# Designing a minibinder against a ProQ/FinO domain-containing protein

The target is a ProQ/FinO domain-containing protein from the Sinorhizobium/Ensifer group.

Target sequence: MGQKPATTKFSRKNSSPVLAREREVAKTEAINTLLTRSIAILPAKLGDPIRPFALGLWNDIRPLLKPEISVTALRKAMATYVHSRSYQIAVARPGSFRHDINGEPVEPVSDADRLDALKKHESFKEGDGLSRPEPAAPAPLSKTEAIRLSLLRRKETRR

Starting binder: DEYFDRVDRALLEVGRRLREDRRRYGLSFSELYELFKEEFRRRGFRLYREEREMMWGDIQDEFLQ

The predicted pose of the binder on its target:
Amino acid sequence: MGQKPATTKFSRKNSSPVLAREREVAKTEAINTLLTRSIAILPAKLGDPIRPFALGLWNDIRPLLKPEISVTALRKAMATYVHSRSYQIAVARPGSFRHDINGEPVEPVSDADRLDALKKHESFKEGDGLSRPEPAAPAPLSKTEAIRLSLLRRKETRR
Amino acid sequence: DEYFDRVDRALLEVGRRLREDRRRYGLSFSELYELFKEEFRRRGFRLYREEREMMWGDIQDEFLQ
């Protein structure tokens, strides 16, 4: 009479990677089309892993922009990809890493950034798509002015 | 679409304000980055981290050179 061994709990260290679907591939193709060459960090086909971006990645990608294409077009295409549900799940997963332009890991995603991605992703999942509405009332200008005044006072006291 | 159009308008407005702040008060890029975050937050934007870093890069290149 054999007895099954106790089931091991999920390993938190190496979650399964999030894999690109048609939607993500279409978005990354739109990015690569704007560049002088395709970049390895972006999934090129169904089933390629989705790799969160290094925080400085923009400085590495921007020089690859085709000269006839505006920086605004590139930023919009990249933002469209990072807004995707699959991308944000990849950021939020335990043990997730940020990657350089060659697709190599460079640092863990911070706990703060994972939590932020999870919260925004849960809100997106409630069916609103792009439609997180702007708040009806923006923060008062006086708060922004208070920050400026605080910075100016600090500069005035330094010699 | 409309989200990105709003973002673009805010980026231009914020970029011009930060250029003025730098010229007028001599703020460092670190100080301007804190103002950049607050300017977008007060306009109701909750940018993803990667989006924020890209937009900050644009502001530095287009307005703060």
């Amino acid at each position: 009479m054999g007895q099954k061994p106790a089931t091991t709990k999920f390993s938190r260290k190496n979650s399964s990677p999030v894999l690109a679907r048609e939607r993500e591939v279409a978005k990354t193709e739109a990015i690569n089309t704007l560049l002088t060459r395709s970049i390895a960090i972006l999934p090129a086909k169904l089933g390629d892993p989705i790799r969160p971006f290094a925080l400085g990645l923009w400085n590495d990608i921007r020089p690859l922009l085709k000269p006839e294409i505006s920086v605004t077009a590139l930023r919009k295409a990249m933002a469209t990809y990072v807004h995707s549900r699959s991308y944000q799940i990849a950021v939020a997963r335990p043990g997730s890493f940020r990657h350089d332009i060659n697709g190599e890991p460079v640092e863990p995603v911070s706990d703060a950034d994972r939590l932020d991605a999870l919260k925004k992703h849960e809100s997106f999942k409630e069916g609103d798509g792009l439609s997180r509405p702007e708040p009806a009332a923006p923060a008062p200008l006086s708060k922004t002015e208070a920050i400026r005044l605080s910075l100016l006072r600090r500069k005035e006291t330094r010699r | 679409d409309e989200y990105f159009d709003r973002v673009d308008r805010a980026l231009l407005e914020v970029g011009r304000r930060l250029r003025e702040d730098r010229r007028r008060y001599g703020l460092s890029f670190s100080e301007l980055y804190e103002l950049f975050k607050e300017e977008f937050r007060r306009r109701g934007f909750r940018l993803y981290r990667e989006e924020r870093e890209m937009m900050w890069g644009d502001i530095q290149d287009e307005f703060l050179q």

Every complex here is a computer model, and every binding outcome is a prediction rather than a measurement.

## Step 1: E51H

Binder E51 rests against target H83 and hydrogen-bonds to it. Is E51H likely to strengthen binding over the template, our best design so far?

Result: No, it probably weakens it. Histidine keeps the bond and adds contact with target A79, but binder Y3 leaves H83 and binder R42 loses contacts farther away. Those losses may outweigh the local gain.

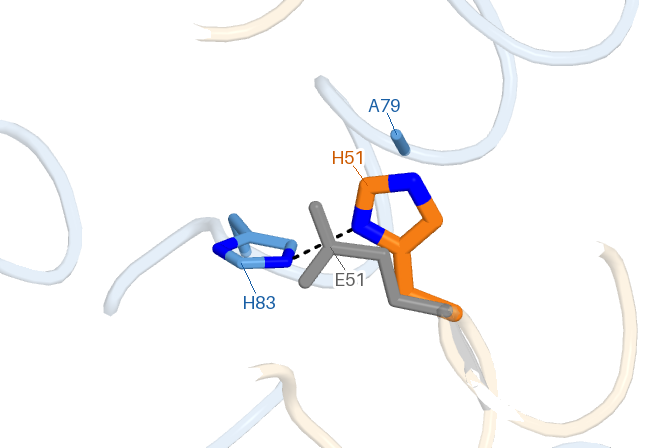
E51H beside target A79 and H83, with the old side chain gray, the new one orange and target residues blue. Dashes in these pictures mark polar contacts in a single prediction; the text follows the consensus of the predictions, so the two can differ.

## Step 2: R49Q

Binder R49 lies against target L55 and forms a salt bridge with D113. Does R49Q reduce predicted binding?

Result: No, binding holds, and the template stays. Glutamine keeps the L55 contact without the bridge, suggesting that this charge pair contributes little.

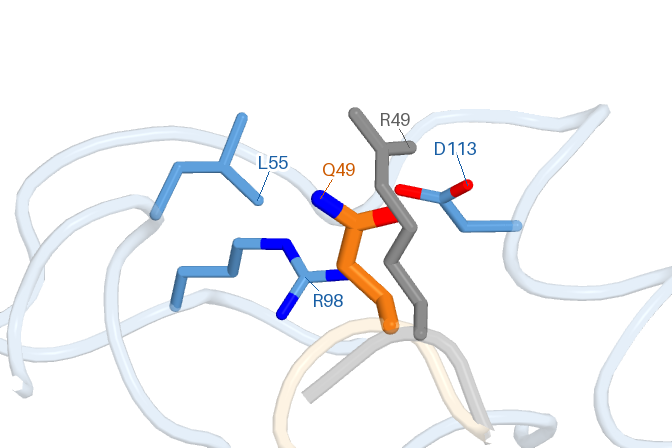
R49Q with target L55, R98 and D113.

## Step 3: M54F

Binder M54, in helix 3, nestles among target W58, R75, M78 and A79. Should we tag the M54F prediction better, worse or tie?

Result: Better, and M54F enters the template. The ring gives up R75 but reaches target F53 and V82, while binder L11 and M55 pick up R75. Phenylalanine probably fills this hydrophobic pocket more fully than methionine.

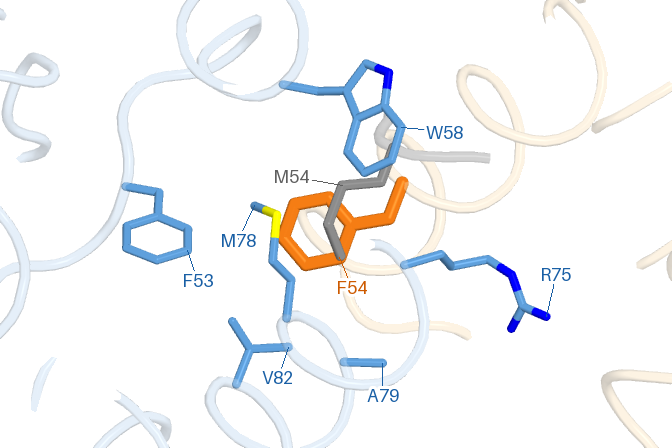
M54F among target F53, W58, R75, M78, A79 and V82.

## Step 4: D8E

Binder D8, in helix 1, makes salt bridges with target R75 and K76. How does D8E stack up against the template on predicted binding?

Result: Far behind it. Glutamate holds only R75, and binder D58 loses a hydrogen bond to target T72. The charge is unchanged, so the shorter reach of aspartate seems to be what suits this pair of basic residues.

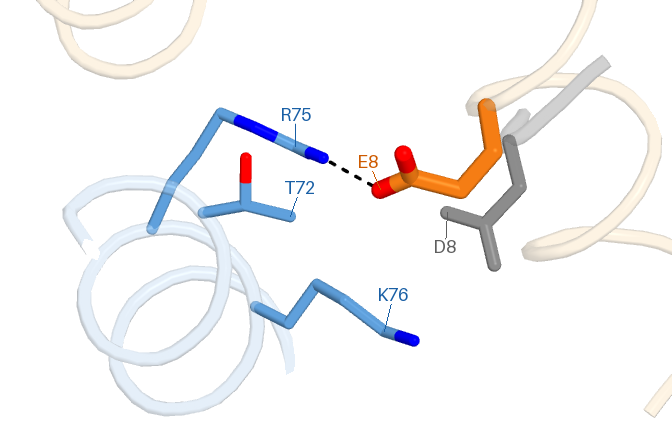
D8E with target T72, R75 and K76.

## Step 5: E62R

Binder E62 now only grazes target V71 and T72. Is E62R likely to strengthen binding?

Result: No, it probably weakens it. Arginine brings a positive charge close to target R75, and the bond from binder D58 to T72 disappears. Repulsion is a plausible cause: even a peripheral residue feels the charges nearby.

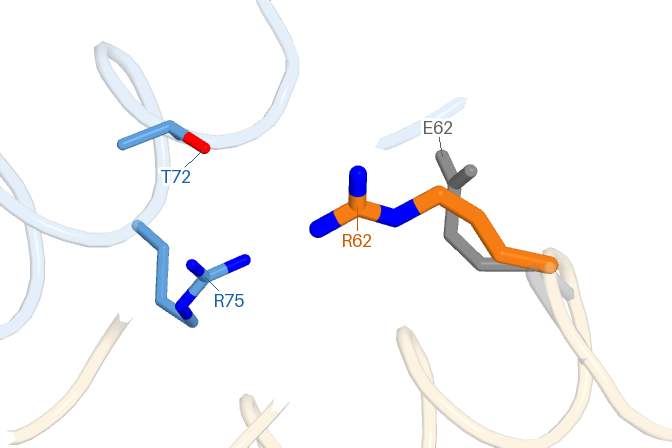
E62R near target T72 and R75, with the old binder laid onto the new pose.

## Step 6: E50W

Binder E50 touches target F53 and V82, hydrogen-bonds to Y87 and pairs with the charge of R98. Does E50W reduce predicted binding?

Result: Yes, sharply. The model cannot place this variant reliably, so there are no new contacts to trust. The large, rigid indole may simply not fit where glutamate does.

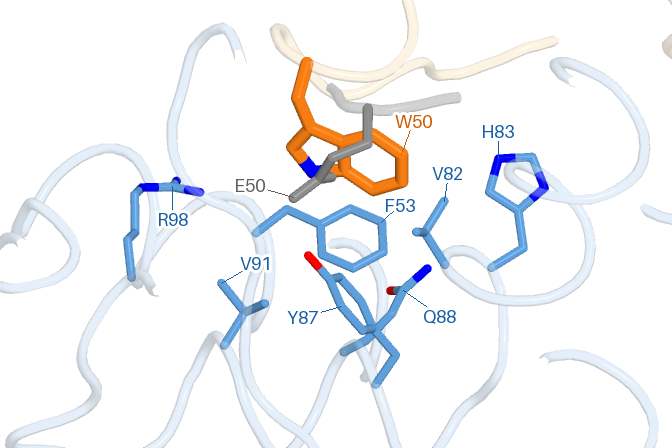
E50W with target F53, V82, H83, Y87, Q88, V91 and R98.

## Step 7: E53Q

Binder E53 touches target L55 and hydrogen-bonds to the backbone of G56. Is the E53Q prediction better, worse or a tie?

Result: Tie, so the template stays. Glutamine bonds to the target backbone at A54, L55, L57 and W58. The extra bonds may only repay the cost of stripping water from these polar groups.

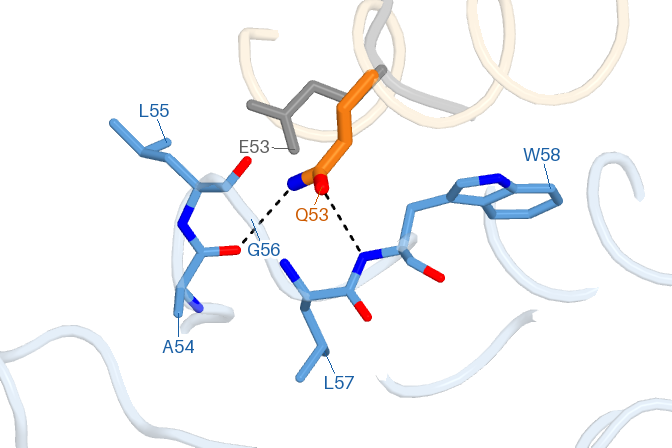
E53Q along target A54, L55, G56, L57 and W58.

## Step 8: M55E

Binder M55 leans on target R75, and M55E puts an acid in its place. Where does this variant stand against the template on predicted binding?

Result: Far behind it, with no dependable bound arrangement. An acid beside arginine sounds attractive, but this position may need a nonpolar side chain, since burying a charge is costly unless it pairs precisely.

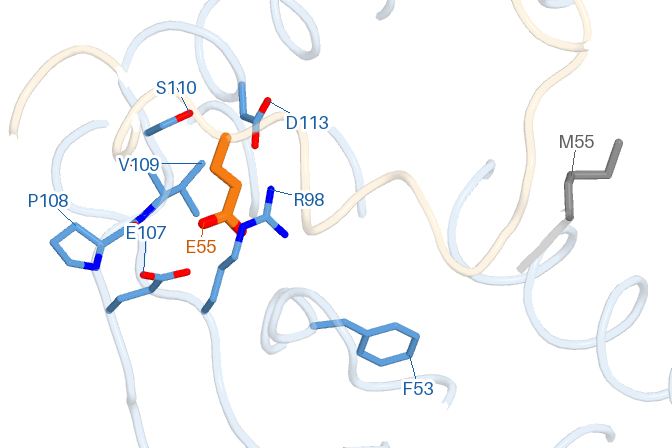
M55E, with the variant laid onto the earlier design's pose, shown with target F53, R98, E107 to S110 and D113.

## Step 9: E39Q

Binder E39, in helix 2, touches target T144 and forms a salt bridge with R148. Is E39Q likely to strengthen binding?

Result: No, it probably weakens it. Glutamine finds no lasting contact and the binder shifts, breaking the bridge from its D21 to R148 and its contacts with target L151. The negative charge appears to hold this side of the interface in place.

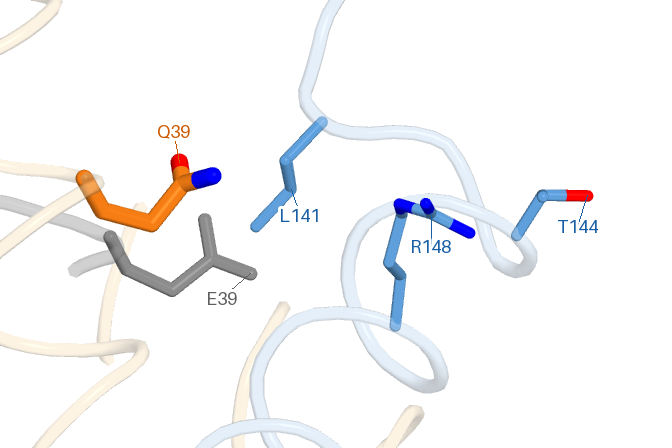
E39Q with target L141, T144 and R148.

## Step 10: E50M

Back to binder E50, which meets target F53, V82, Y87 and R98. Does E50M reduce predicted binding?

Result: No, binding holds, and the template keeps E50. Methionine trades the polar bonds for packing against target F53, L55 and V82, while binder E51 lets go of H83. Nonpolar contact seems able to compensate, which points to bulk or shape as tryptophan's problem.

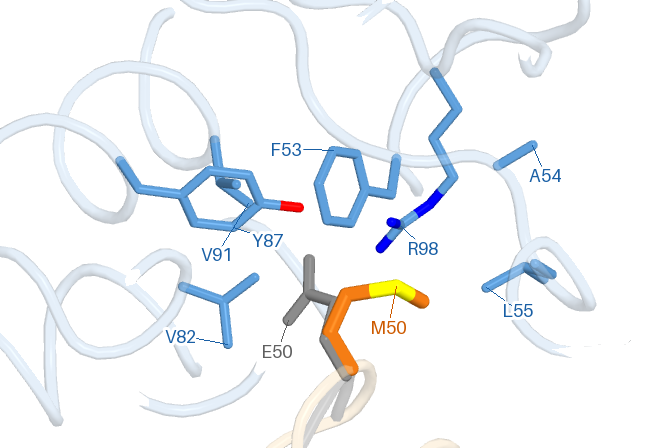
E50M with target F53, A54, L55, V82, Y87, V91 and R98.

## Step 11: D58E

Binder D58 touches target V71, hydrogen-bonds to T72 and forms a salt bridge with R75. Which tag fits the D58E prediction: better, worse or tie?

Result: Better, and D58E joins M54F in the template. Glutamate keeps those interactions and also packs against T72, while binder F4 regains target K76 and E51 reaches A79. The added length that hurts at position 8 probably allows a more comfortable fit here.

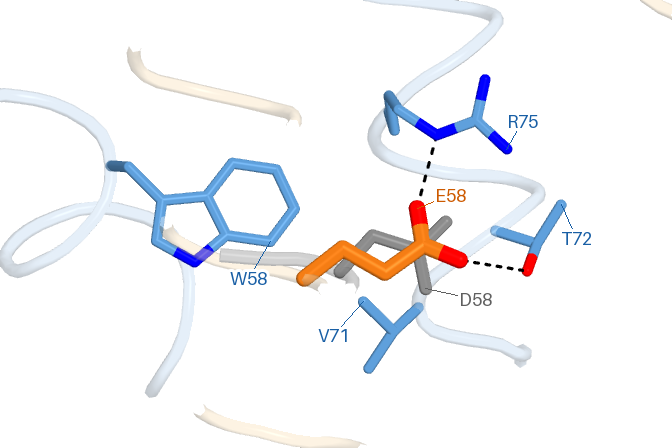
D58E with target W58, V71, T72 and R75.

## Step 12: R42E

Binder R42, in helix 2, just brushes target T144. How does R42E compare with the template on predicted binding?

Result: It falls behind. Glutamate hydrogen-bonds to target S142 and T144 and packs against the latter. These gains do not explain the decline.

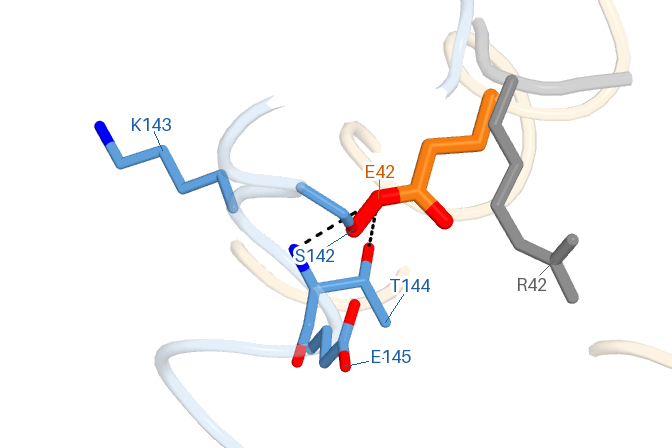
R42E beside target S142, K143, T144 and E145.

## Step 13: R46S

Binder R46, in a loop, hydrogen-bonds through its backbone to target K120. Is R46S likely to strengthen binding?

Result: No, it is probably neutral, and the template stays. Serine makes only glancing contact with K120, so neither the bond nor the long side chain seems essential.

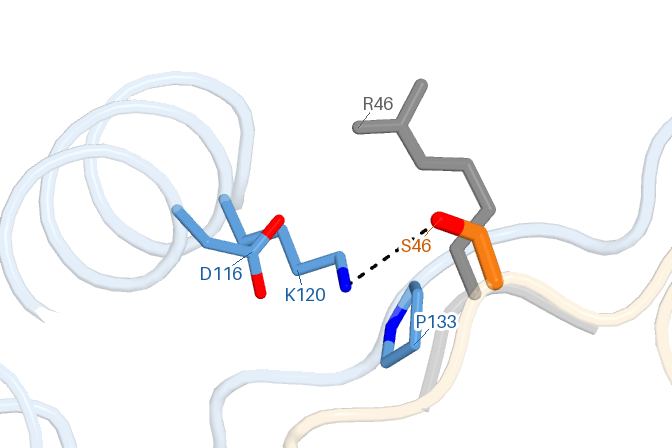
R46S with target D116, K120 and P133.

## Step 14: F54W

Binder F54 sits in the pocket formed by target F53, W58, M78, A79 and V82. Does F54W reduce predicted binding?

Result: Yes, greatly. Tryptophan touches the same residues, but binder E50 loses target V82 and binder E58 loses T72. The larger ring probably overfills the pocket and pries its helix 3 neighbours away.

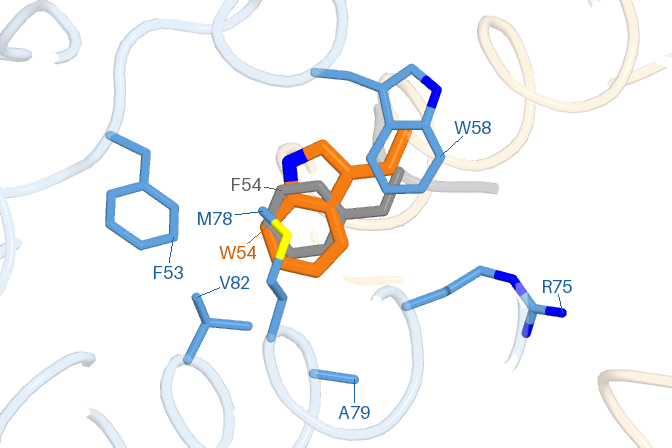
F54W among target F53, W58, R75, M78, A79 and V82.

## Step 15: M55V

Binder M55 still rests on target R75. Would you tag the M55V prediction better, worse or tie?

Result: Better, and M55V is carried forward. Valine keeps the R75 contact, binder F4 gains target H83, and binder L47 loses a backbone bond to K120. A compact nonpolar group may let the helices settle more snugly, without the burial cost suspected for glutamate.

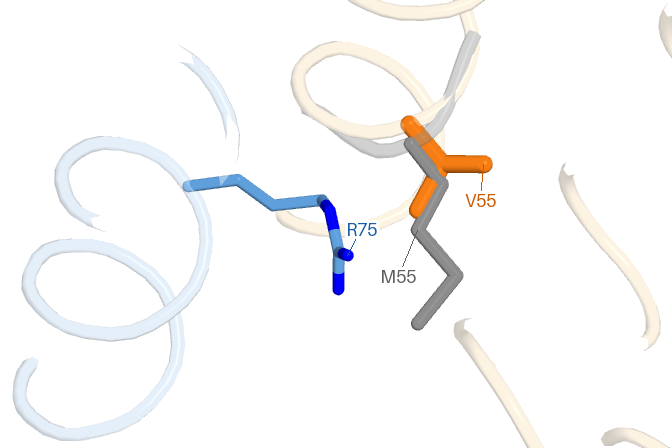
M55V beside target R75.

## Step 16: R17N

Binder R17, in helix 1, forms a salt bridge with target E145 but also lies near the positive R148. How does R17N stack up against the template on predicted binding?

Result: Roughly level, so R17 stays. Asparagine makes no persistent contact, and binder D21 and Y25 lose target R148 and L152. Relief from repulsion may offset these losses, or the contacts may matter little.

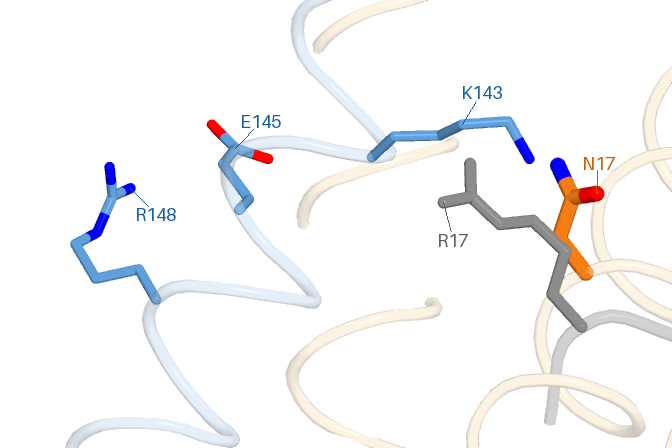
R17N with target K143, E145 and R148.

## Step 17: Y25V

Binder Y25, also in helix 1, lies against target L152. Is Y25V likely to strengthen binding?

Result: No, it is probably neutral, and Y25 stays. Valine touches both L152 and K155 of the target, suggesting that this contact does not need an aromatic ring.

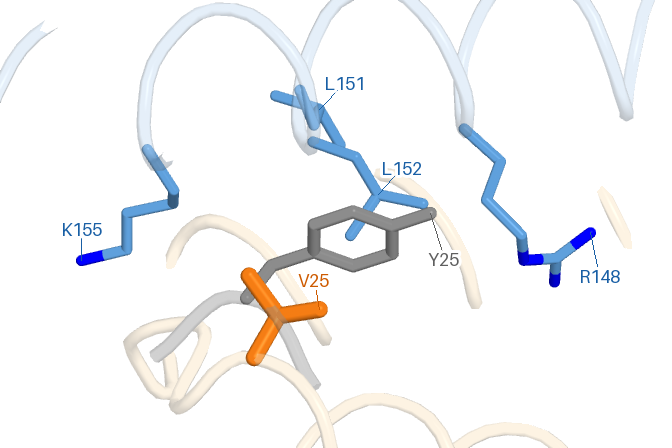
Y25V with target R148, L151, L152 and K155.

## Step 18: F54Y

F54Y adds a hydroxyl to the binder ring that contacts target F53, W58, M78, A79 and V82. Does it reduce predicted binding?

Result: No, binding holds, and the template keeps F54. Tyrosine exchanges target F53 for R75 and retains the rest. The pocket apparently accommodates a six-membered ring with or without a hydroxyl.

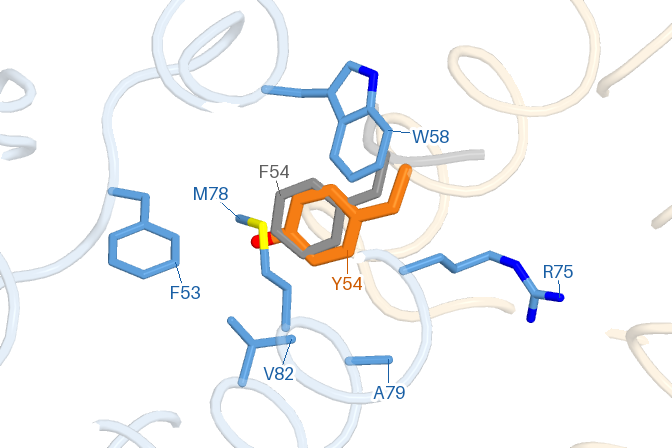
F54Y among target F53, W58, R75, M78, A79 and V82.

## M54F+M55V+D58E

The best design overall carries these three helix 3 mutations. It is predicted to bind far better than the starting binder, with a confidently modelled interface.

Final binder: DEYFDRVDRALLEVGRRLREDRRRYGLSFSELYELFKEEFRRRGFRLYREEREFVWGEIQDEFLQ

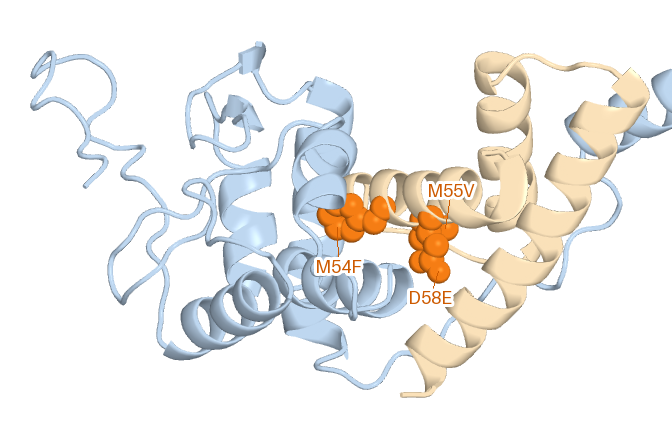
The final complex, with the target pale blue, the binder pale orange and the side chains that differ from the start as orange spheres.

## What does this target want from a binder?

The predictions favor a closely fitted helix 3. Binder position 54 does best with phenylalanine or tyrosine in the pocket of target F53, W58, M78, A79 and V82. Position 55 prefers a compact nonpolar valine against target R75, and position 50 accepts glutamate or methionine near V82.

Around this core, the models favor acids facing the target's basic residues: aspartate at binder position 8 for R75 and K76, glutamate at 58 for R75 and T72, and glutamate at 39 for R148. Binder positions 17, 25, 46, 49 and 53 tolerate the substitutions tried.

The predictions argue against tryptophan at binder position 50 or 54, glutamate at 8, 42 or 55, histidine at 51, arginine at 62 and loss of the charge at 39. Here, a side chain's size and charge appear to matter more than how many contacts it makes.